Q: The target is the TATA-box-binding protein from Nitrososphaerota, and a minibinder is being changed against it, round by round.
Target sequence: MALSVPIIDIVNVIASAKFENTIDLEKTIERIPQTEYNPSKFPGLVLRLSFPKASVLIFESGKMICTGTKSKEQSIRAINSVMSRLAIHGIDLGEKEPEIEVQNMVASVNLKGVINLEKCARILPKSMYEPEQFPALIYRSDSPAVMLVFGSGKLVCTGNKTEEDIFRAVASLHCILEEKWLISYN
Starting binder: MSAREELLRIARNHRKQARILRRAADSLSDSERSREQKRKFREEARLLERIAEMLERMAERMARQ

Modelled complex:
Amino acid sequence: MALSVPIIDIVNVIASAKFENTIDLEKTIERIPQTEYNPSKFPGLVLRLSFPKASVLIFESGKMICTGTKSKEQSIRAINSVMSRLAIHGIDLGEKEPEIEVQNMVASVNLKGVINLEKCARILPKSMYEPEQFPALIYRSDSPAVMLVFGSGKLVCTGNKTEEDIFRAVASLHCILEEKWLISYN
Amino acid sequence: MSAREELLRIARNHRKQARILRRAADSLSDSERSREQKRKFREEARLLERIAEMLERMAERMARQ
């Protein structure tokens, strides 16, 4: 059985922060470029960042939502960049630094092998496979996260809040698939 | 929390995030500069919606047992 190294690609990170002060969005759009605000359609102001490439939604309540990043680190950098830009333009967020929380991470995984989903359903506890309803096996270990396992060797891992949890869950499942002869390589 | 309830909780969170992204996309102008951002928001929302649908279908199956 050939050794395979999975390709793990974090494809979506959504993070949030809550600041002490309310934020004057009309003042923000007047002072800060790369922003759009249309309150009749959406209560948040959209700020585009080029580095890291991200979009930050800013709400009057002092809440921010960062999306379009590929890691928690990038989300933290993005929110910090927005904090600095607002401060430079005289928009006071308060003195207390916010806790930046990951709301969700989605990873796309390629194990580079073909997986026998029928056999997985018989052998793996905490798995569900209903191919007439859905072409993927749903696998849950003792984690709140869920992995969607496809016969092609592709996975979707979702519900995690840290990269470490994703990597650990993928490595654990990959090891089980190899040990039980559930995955085949070329 | 039961396995079914956990699947539904994850699905609800994904749908909430997708709604936010779609509304944000709709709020952007149709300028050439904003068009790519609108597309990106909508693609992210679609990903989350498809994942939520998959989880909901499985949770529905579990409820019928």
Structures and outcomes alike are computed, not measured, with each verdict on binding a prediction drawn from a modelled interface. Each round is judged against the best design so far, the incumbent, which at first is the starting binder. The first round pairs two changes, Ala3Met near the start of helix 1 and Leu47Gln in the middle of helix 2. How does the pair fare?

A: It roughly matches the incumbent in silico, so the starting binder stays. Ala3 only grazes the target's Arg140, while Met3 packs against Lys126 and Arg140. On helix 2, Leu47 packs on the target's Val106, and Gln47 has only light contact with Val11, Asn12 and Val106. One plausible reading is that added contact at one end offsets weakened hydrophobic packing in the middle, but the pair can't be separated.

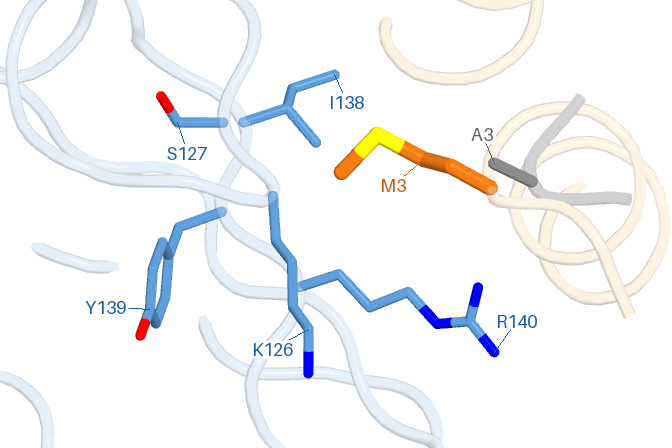
Close-up of Ala3Met near the target's Lys126, Tyr139 and Arg140, with the old side chain gray, the new one orange and the target's residues blue. Only one of the repeated predictions is pictured each time, with dashes for its possible hydrogen bonds; the discussion ignores those that don't recur across predictions.

Q: The next change is Leu7Met, also on helix 1. What does it do?

A: It performs on a par with the incumbent, which is kept. Leu7 sits at the edge of the interface, lightly touching the target's Arg140 and Val146. Met7 keeps only the light touch on Val146. Both side chains are hydrophobic and similar in size, which probably explains why so little changes.

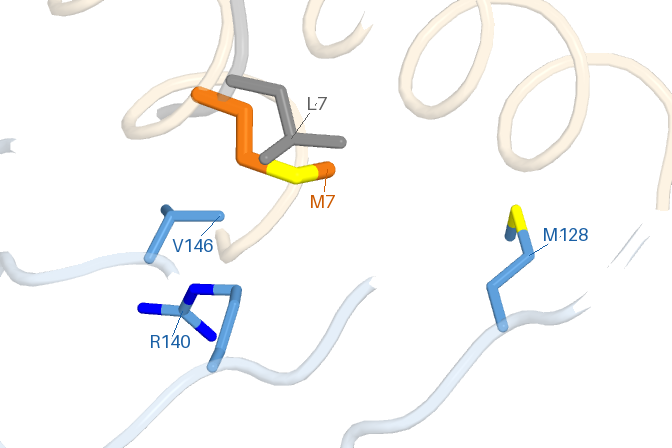
Close-up of Leu7Met near the target's Met128, Arg140 and Val146.

Q: Now Ile51Trp, on helix 2. Ile51 packs on the target's Val106, Val156 and Thr158. Is a large aromatic ring an option there?

A: The change underperforms the incumbent in silico and is dropped. With Trp51, the model doesn't settle on a reliable bound arrangement, so there are no new contacts to read. The likely problem is size: Ile51 already lies against strand residues of the target, and tryptophan is much bulkier.

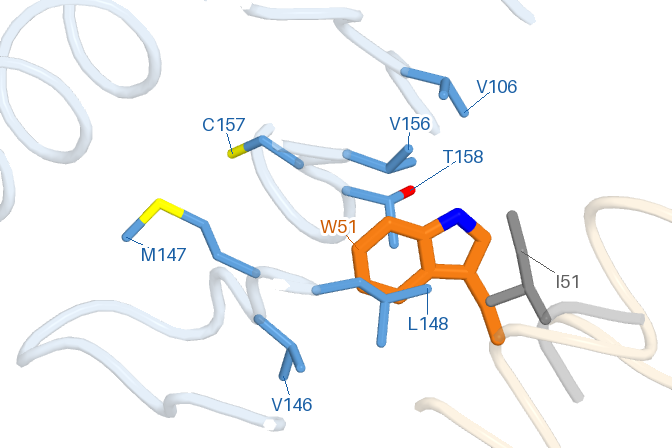
Close-up of Ile51Trp near the target's Val106, Leu148, Val156 and Thr158.

Q: The following round combines Leu28Met, in the loop between the helices, with Gln65Tyr at the binder's last residue. What is the result?

A: There is no real difference in silico, and the incumbent remains. Met28 packs on the target's Glu36 and Val46 just as Leu28 does, one flexible hydrophobic side chain replacing another. Gln65 only brushes Glu130, and Tyr65 finds no lasting contact. Elsewhere, the binder's Arg57 gains a hydrogen bond to the backbone of Gln133, while Ser29 loses its side-chain hydrogen bond to Glu36. Those shifts may cancel out.

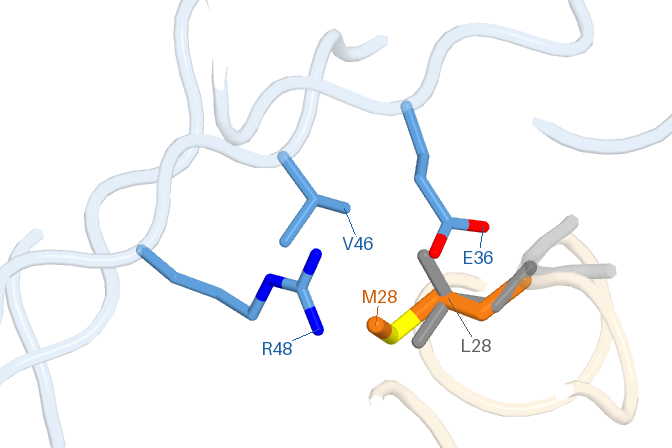
Close-up of Leu28Met near the target's Glu36, Val46 and Arg48.

Q: Next come two arginines: Arg23His on helix 1 and Arg61Gln near the end of helix 2. Arg23 packs on the target's Phe42, and Arg61 forms a salt bridge with Glu130. What happens when both are replaced?

A: The pair underperforms the incumbent in silico, so neither change is carried forward. The model gives no dependable placement for either new side chain. Glutamine is uncharged and can't form a salt bridge with Glu130, so that loss may contribute. Still, the two changes arrive together, and the share belonging to each is unknown.

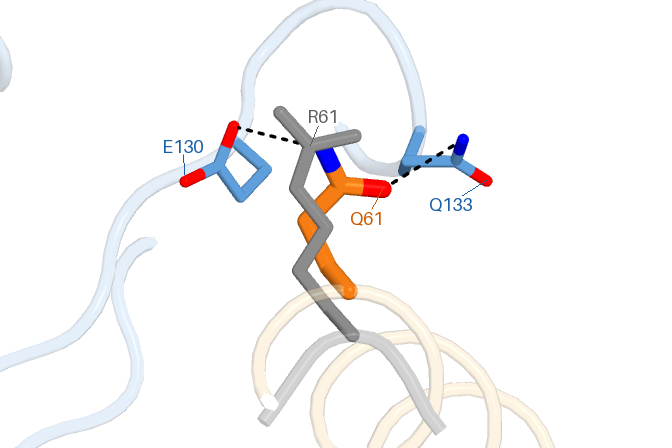
Close-up of Arg61Gln near the target's Glu130 and Gln133.

Q: Then Ser27Leu, at the end of helix 1, where Ser27 packs on the target's Phe42. Does a larger hydrophobic side chain help next to that ring?

A: No, it underperforms the incumbent by a wide margin in silico, and Ser27 stays. No trustworthy bound arrangement emerges with Leu27. Hydrophobic character alone would seem to suit a phenylalanine neighbor, so the likelier obstacle is leucine's extra bulk in a place that holds a small serine.

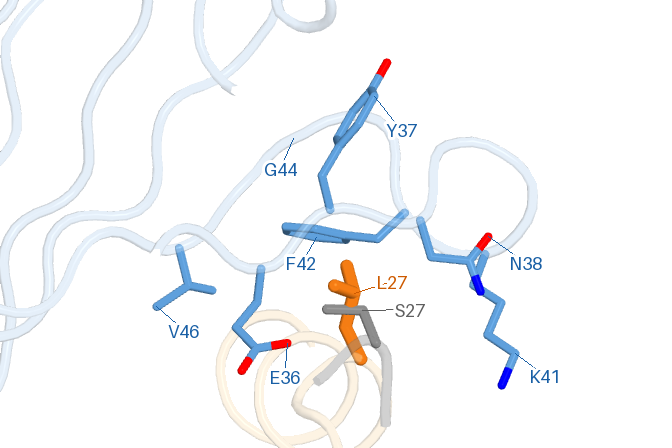
Close-up of Ser27Leu near the target's Asn38, Lys41, Phe42 and Val46.

Q: The same position is changed again, this time to a charged residue: Ser27Glu. How does that compare?

A: It too falls far short of the incumbent in silico, and the design is unchanged. Again the model offers no reliable pose. Leucine is hydrophobic and glutamate is charged, yet both fare badly. What they share is being larger than serine, which fits the idea that space is the limit here.

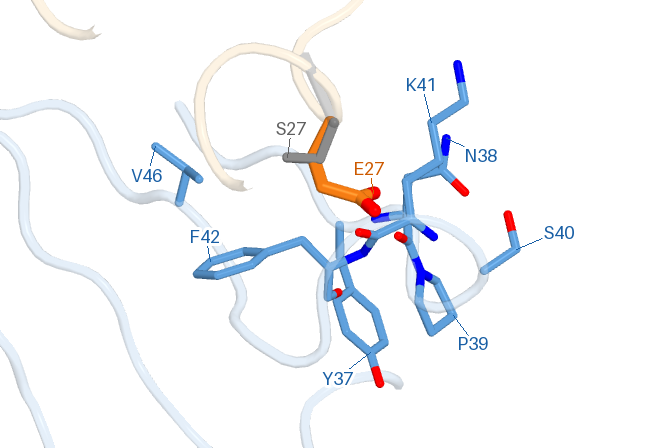
Close-up of Ser27Glu, laid onto the earlier design's pose, near the target's Asn38, Lys41, Phe42 and Val46.

Q: Back on helix 1, Glu6Tyr swaps an acidic side chain for an aromatic one. Glu6 lightly touches the target's Arg140 and Pro144. What does the tyrosine do?

A: It far outperforms the incumbent in silico and becomes the new incumbent. Tyr6 packs firmly on Arg140 and Pro144, and its side chain hydrogen-bonds to the backbone of Ser143 and Ala145. Nearby, the binder's Ile10 now packs on Val146. The probable reason is that a broad aromatic side chain with a polar hydroxyl can both cover this edge and hydrogen-bond to it.

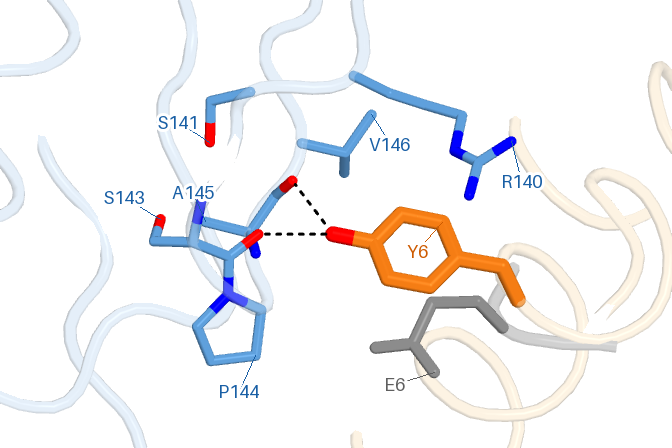
Close-up of Glu6Tyr near the target's Arg140, Ser143, Pro144 and Ala145.

Q: With Tyr6 in place, the next round makes two changes on helix 1: Ala3Phe and Arg23Glu. What follows?

A: Together they outperform the incumbent in silico, and both are carried forward. Phe3 packs on the target's Arg140, as Ala3 does in the Tyr6 design, but with a much larger aromatic surface. Glu23 packs on Phe42, as Arg23 did. Away from the changes, Arg61 gains packing on Met128 and Ile51 loses its packing on Thr158. The extra surface of Phe3 may help, but this round alone can't say which change matters.

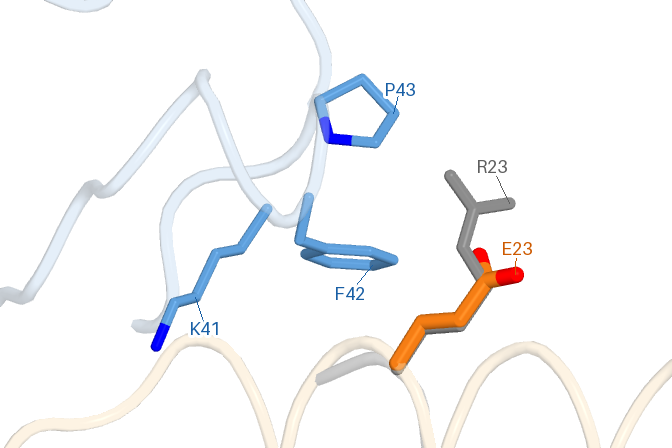
Close-up of Arg23Glu near the target's Lys41, Phe42 and Pro43.

Q: Arg33Glu comes next, at the start of helix 2. Arg33 lies against the target's Arg48, so two positive charges sit close together. Does reversing one matter?

A: It does: the change outperforms the incumbent in silico and is kept. Glu33 still packs on Arg48 and now forms a salt bridge with it. Replacing a like-charge pair with opposite charges is the natural explanation. Farther along helix 2, Met54 gains packing on Leu148, and Arg61 trades its packing on Met128 for packing on Gln133.

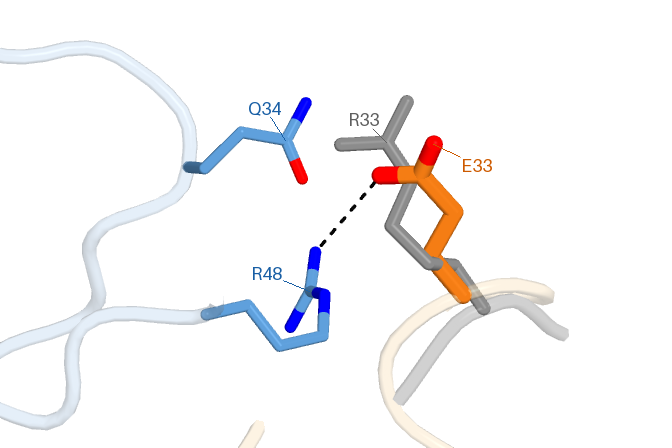
Close-up of Arg33Glu near the target's Gln34 and Arg48.

Q: Another pair: Ala24Met on helix 1 and Ser34Asp on helix 2. Ala24 packs on the target's Phe42 and Leu57, while Ser34 hydrogen-bonds to Glu36. What is the outcome?

A: The pair underperforms the incumbent severely in silico, and both changes are discarded. The model finds no convincing pose, so neither new side chain can be assigned contacts. Two causes are possible: methionine may be too large where alanine fits, or aspartate may be repelled by the like charge of Glu36. Nothing here separates them.

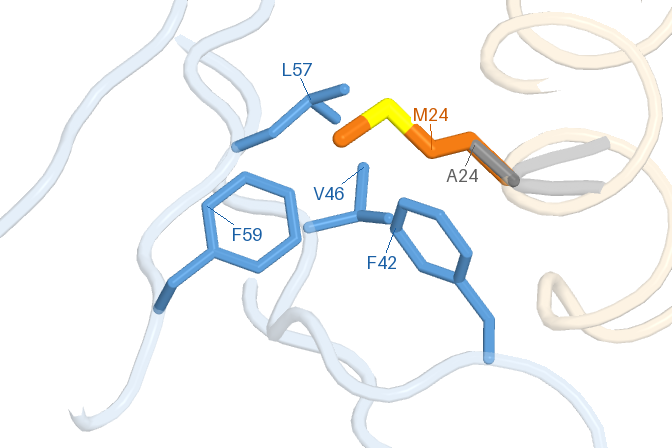
Close-up of Ala24Met, laid onto the earlier design's pose, near the target's Phe42, Val46, Leu57 and Phe59.

Q: Next, Ser29Met in the loop is joined by Phe41Tyr on helix 2. How do they do?

A: They come out level with the incumbent in silico, which stays in place. Met29 keeps its backbone hydrogen bond to the target's Glu36, but packing replaces the hydrogen bond from serine's side chain. Phe41 packs on Val46, Ser55 and Thr67; Tyr41 keeps the first two and adds a hydrogen bond to Ser55, losing Thr67. Contacts gained and lost seem to balance.

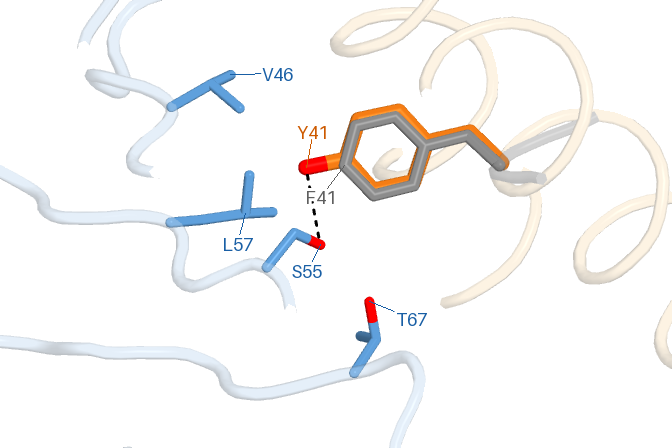
Close-up of Phe41Tyr near the target's Val46, Ser55, Leu57 and Thr67.

Q: Two more changes on helix 2 follow: Lys40Asp and Glu44Gln. Lys40 is close to the target's Lys53, and Glu44 hydrogen-bonds to Thr67 and to the backbone of Gly68. Where does this lead?

A: The pair outperforms the incumbent in silico, and both changes are carried forward. Asp40 forms a salt bridge with Lys53 where two positive charges had faced each other, a likely contributor. Gln44 hydrogen-bonds to Asn12 and Thr67, giving up Gly68. Around them, Gln37 gains a hydrogen bond to the backbone of Leu47, and Glu33 exchanges its salt bridge with Arg48 for a hydrogen bond from its own backbone. The credit can't be divided between the two changes.

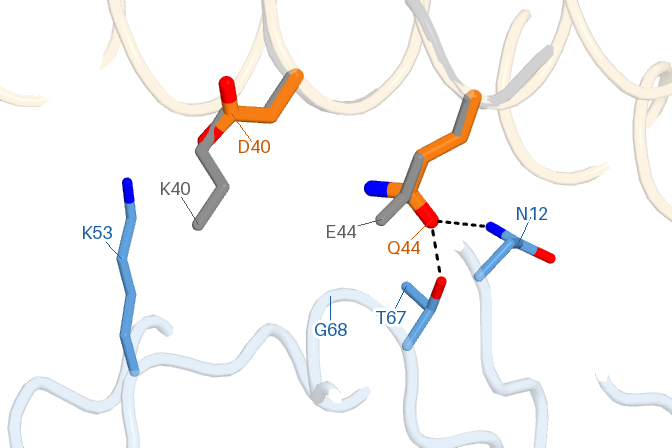
Close-up of Glu44Gln and Lys40Asp near the target's Asn12, Lys53, Thr67 and Gly68.

Q: Now Met58Tyr, toward the end of helix 2. What changes?

A: Very little: it matches the incumbent in silico and isn't adopted. Met58 packs on the target's Met128, Glu130, Phe134 and Ile138. Tyr58 keeps all four contacts and adds a side-chain hydrogen bond to the backbone of Ala136. The contacts alone don't explain why that addition brings no predicted gain.

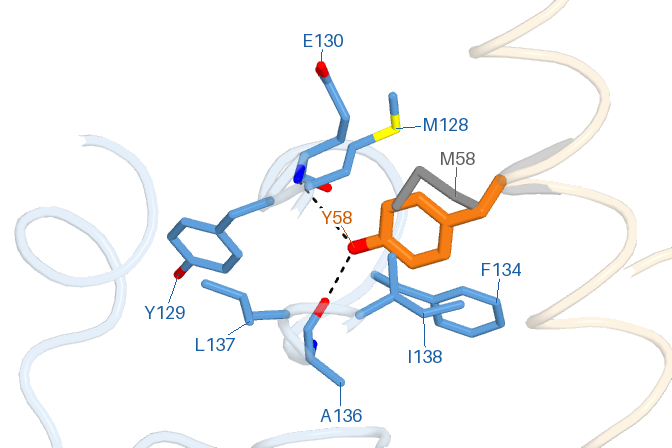
Close-up of Met58Tyr near the target's Met128, Phe134, Ala136 and Ile138.

Q: Position 34 returns on its own, as Ser34Asn. Does the longer polar side chain reach anything new?

A: It performs about as well as the incumbent in silico, so Ser34 stays. Asn34 keeps the hydrogen bond to the target's Glu36 and adds one to Arg48, while Phe41 gains packing on Leu57. Asparagine is polar and uncharged like serine, which may be why it is tolerated.

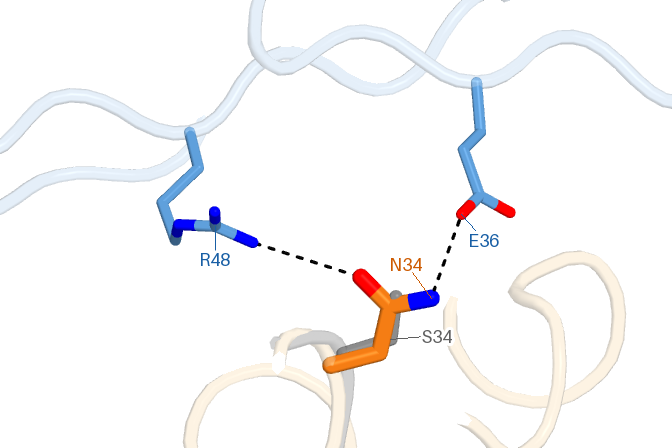
Close-up of Ser34Asn near the target's Glu36 and Arg48.

Q: And Glu23Arg, which restores the original residue at position 23?

A: It is neutral in silico, and the incumbent keeps Glu23. Either side chain packs on the target's Phe42, so charge seems to matter little here. That also hints that Phe3 did more than Glu23 when the two arrived together, though the design has changed since then.

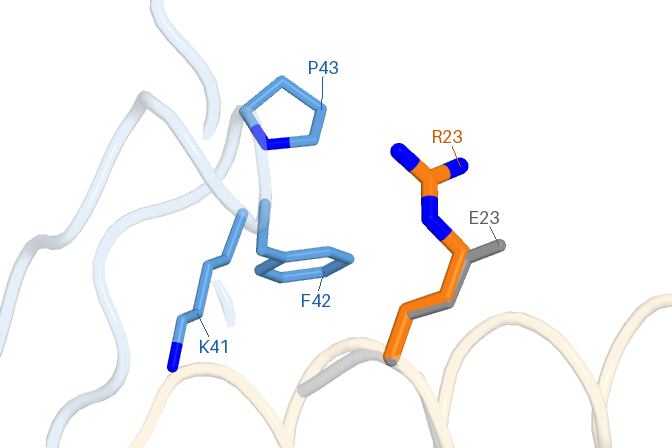
Close-up of Glu23Arg near the target's Lys41, Phe42 and Pro43.

Q: Which design stands at the end?

A: The best is the incumbent from the Lys40Asp/Glu44Gln round. It carries Ala3Phe, Glu6Tyr, Arg23Glu, Arg33Glu, Lys40Asp and Glu44Gln, and it far outperforms the starting binder in silico.
Final binder: MSFREYLLRIARNHRKQARILREAADSLSDSEESREQKRDFREQARLLERIAEMLERMAERMARQ

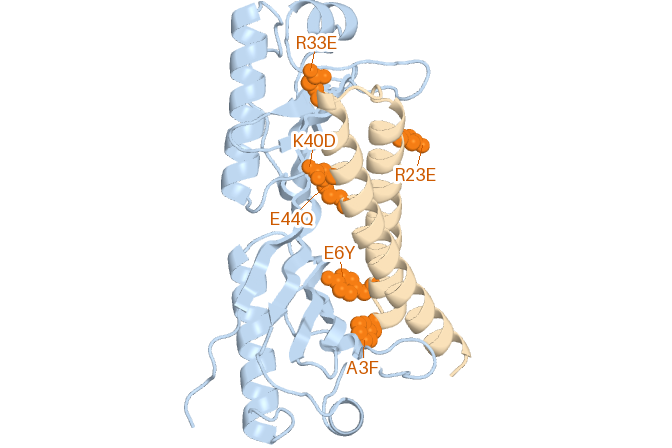
The whole final complex, with the target pale blue, the binder pale orange and the side chains that differ from the start shown as orange spheres.

Q: What, then, does this target want from a binder?

A: The predictions favor an aromatic side chain at position 6, where tyrosine covers the target's Arg140 and Pro144 and hydrogen-bonds to the backbone beside them. Phenylalanine at position 3 probably extends that patch.

Facing the target's positive residues, they favor acidic side chains: Glu33 by Arg48 and, less certainly because it came with Gln44, Asp40 by Lys53. Arg61 is worth keeping opposite Glu130, though its loss was tested only alongside another change. Position 44 suits a polar side chain that can hydrogen-bond to Thr67.

Near Phe42, position 27 should stay small, since both larger replacements fare very badly. Alanine at 24 is the cautious choice, as methionine there was tried only with Ser34Asp. At 34, serine or asparagine serves, while aspartate remains doubtful. Along the middle of helix 2, Ile51 suits the surface around Val106 and Val156, and tryptophan is best avoided.

Other positions are more forgiving: leucine or methionine at 7, methionine or tyrosine at 58, and glutamate or arginine at 23 all give similar predictions. The broad lesson is to match charge and add aromatic surface at the edges, and to avoid bulk where the helices already sit close.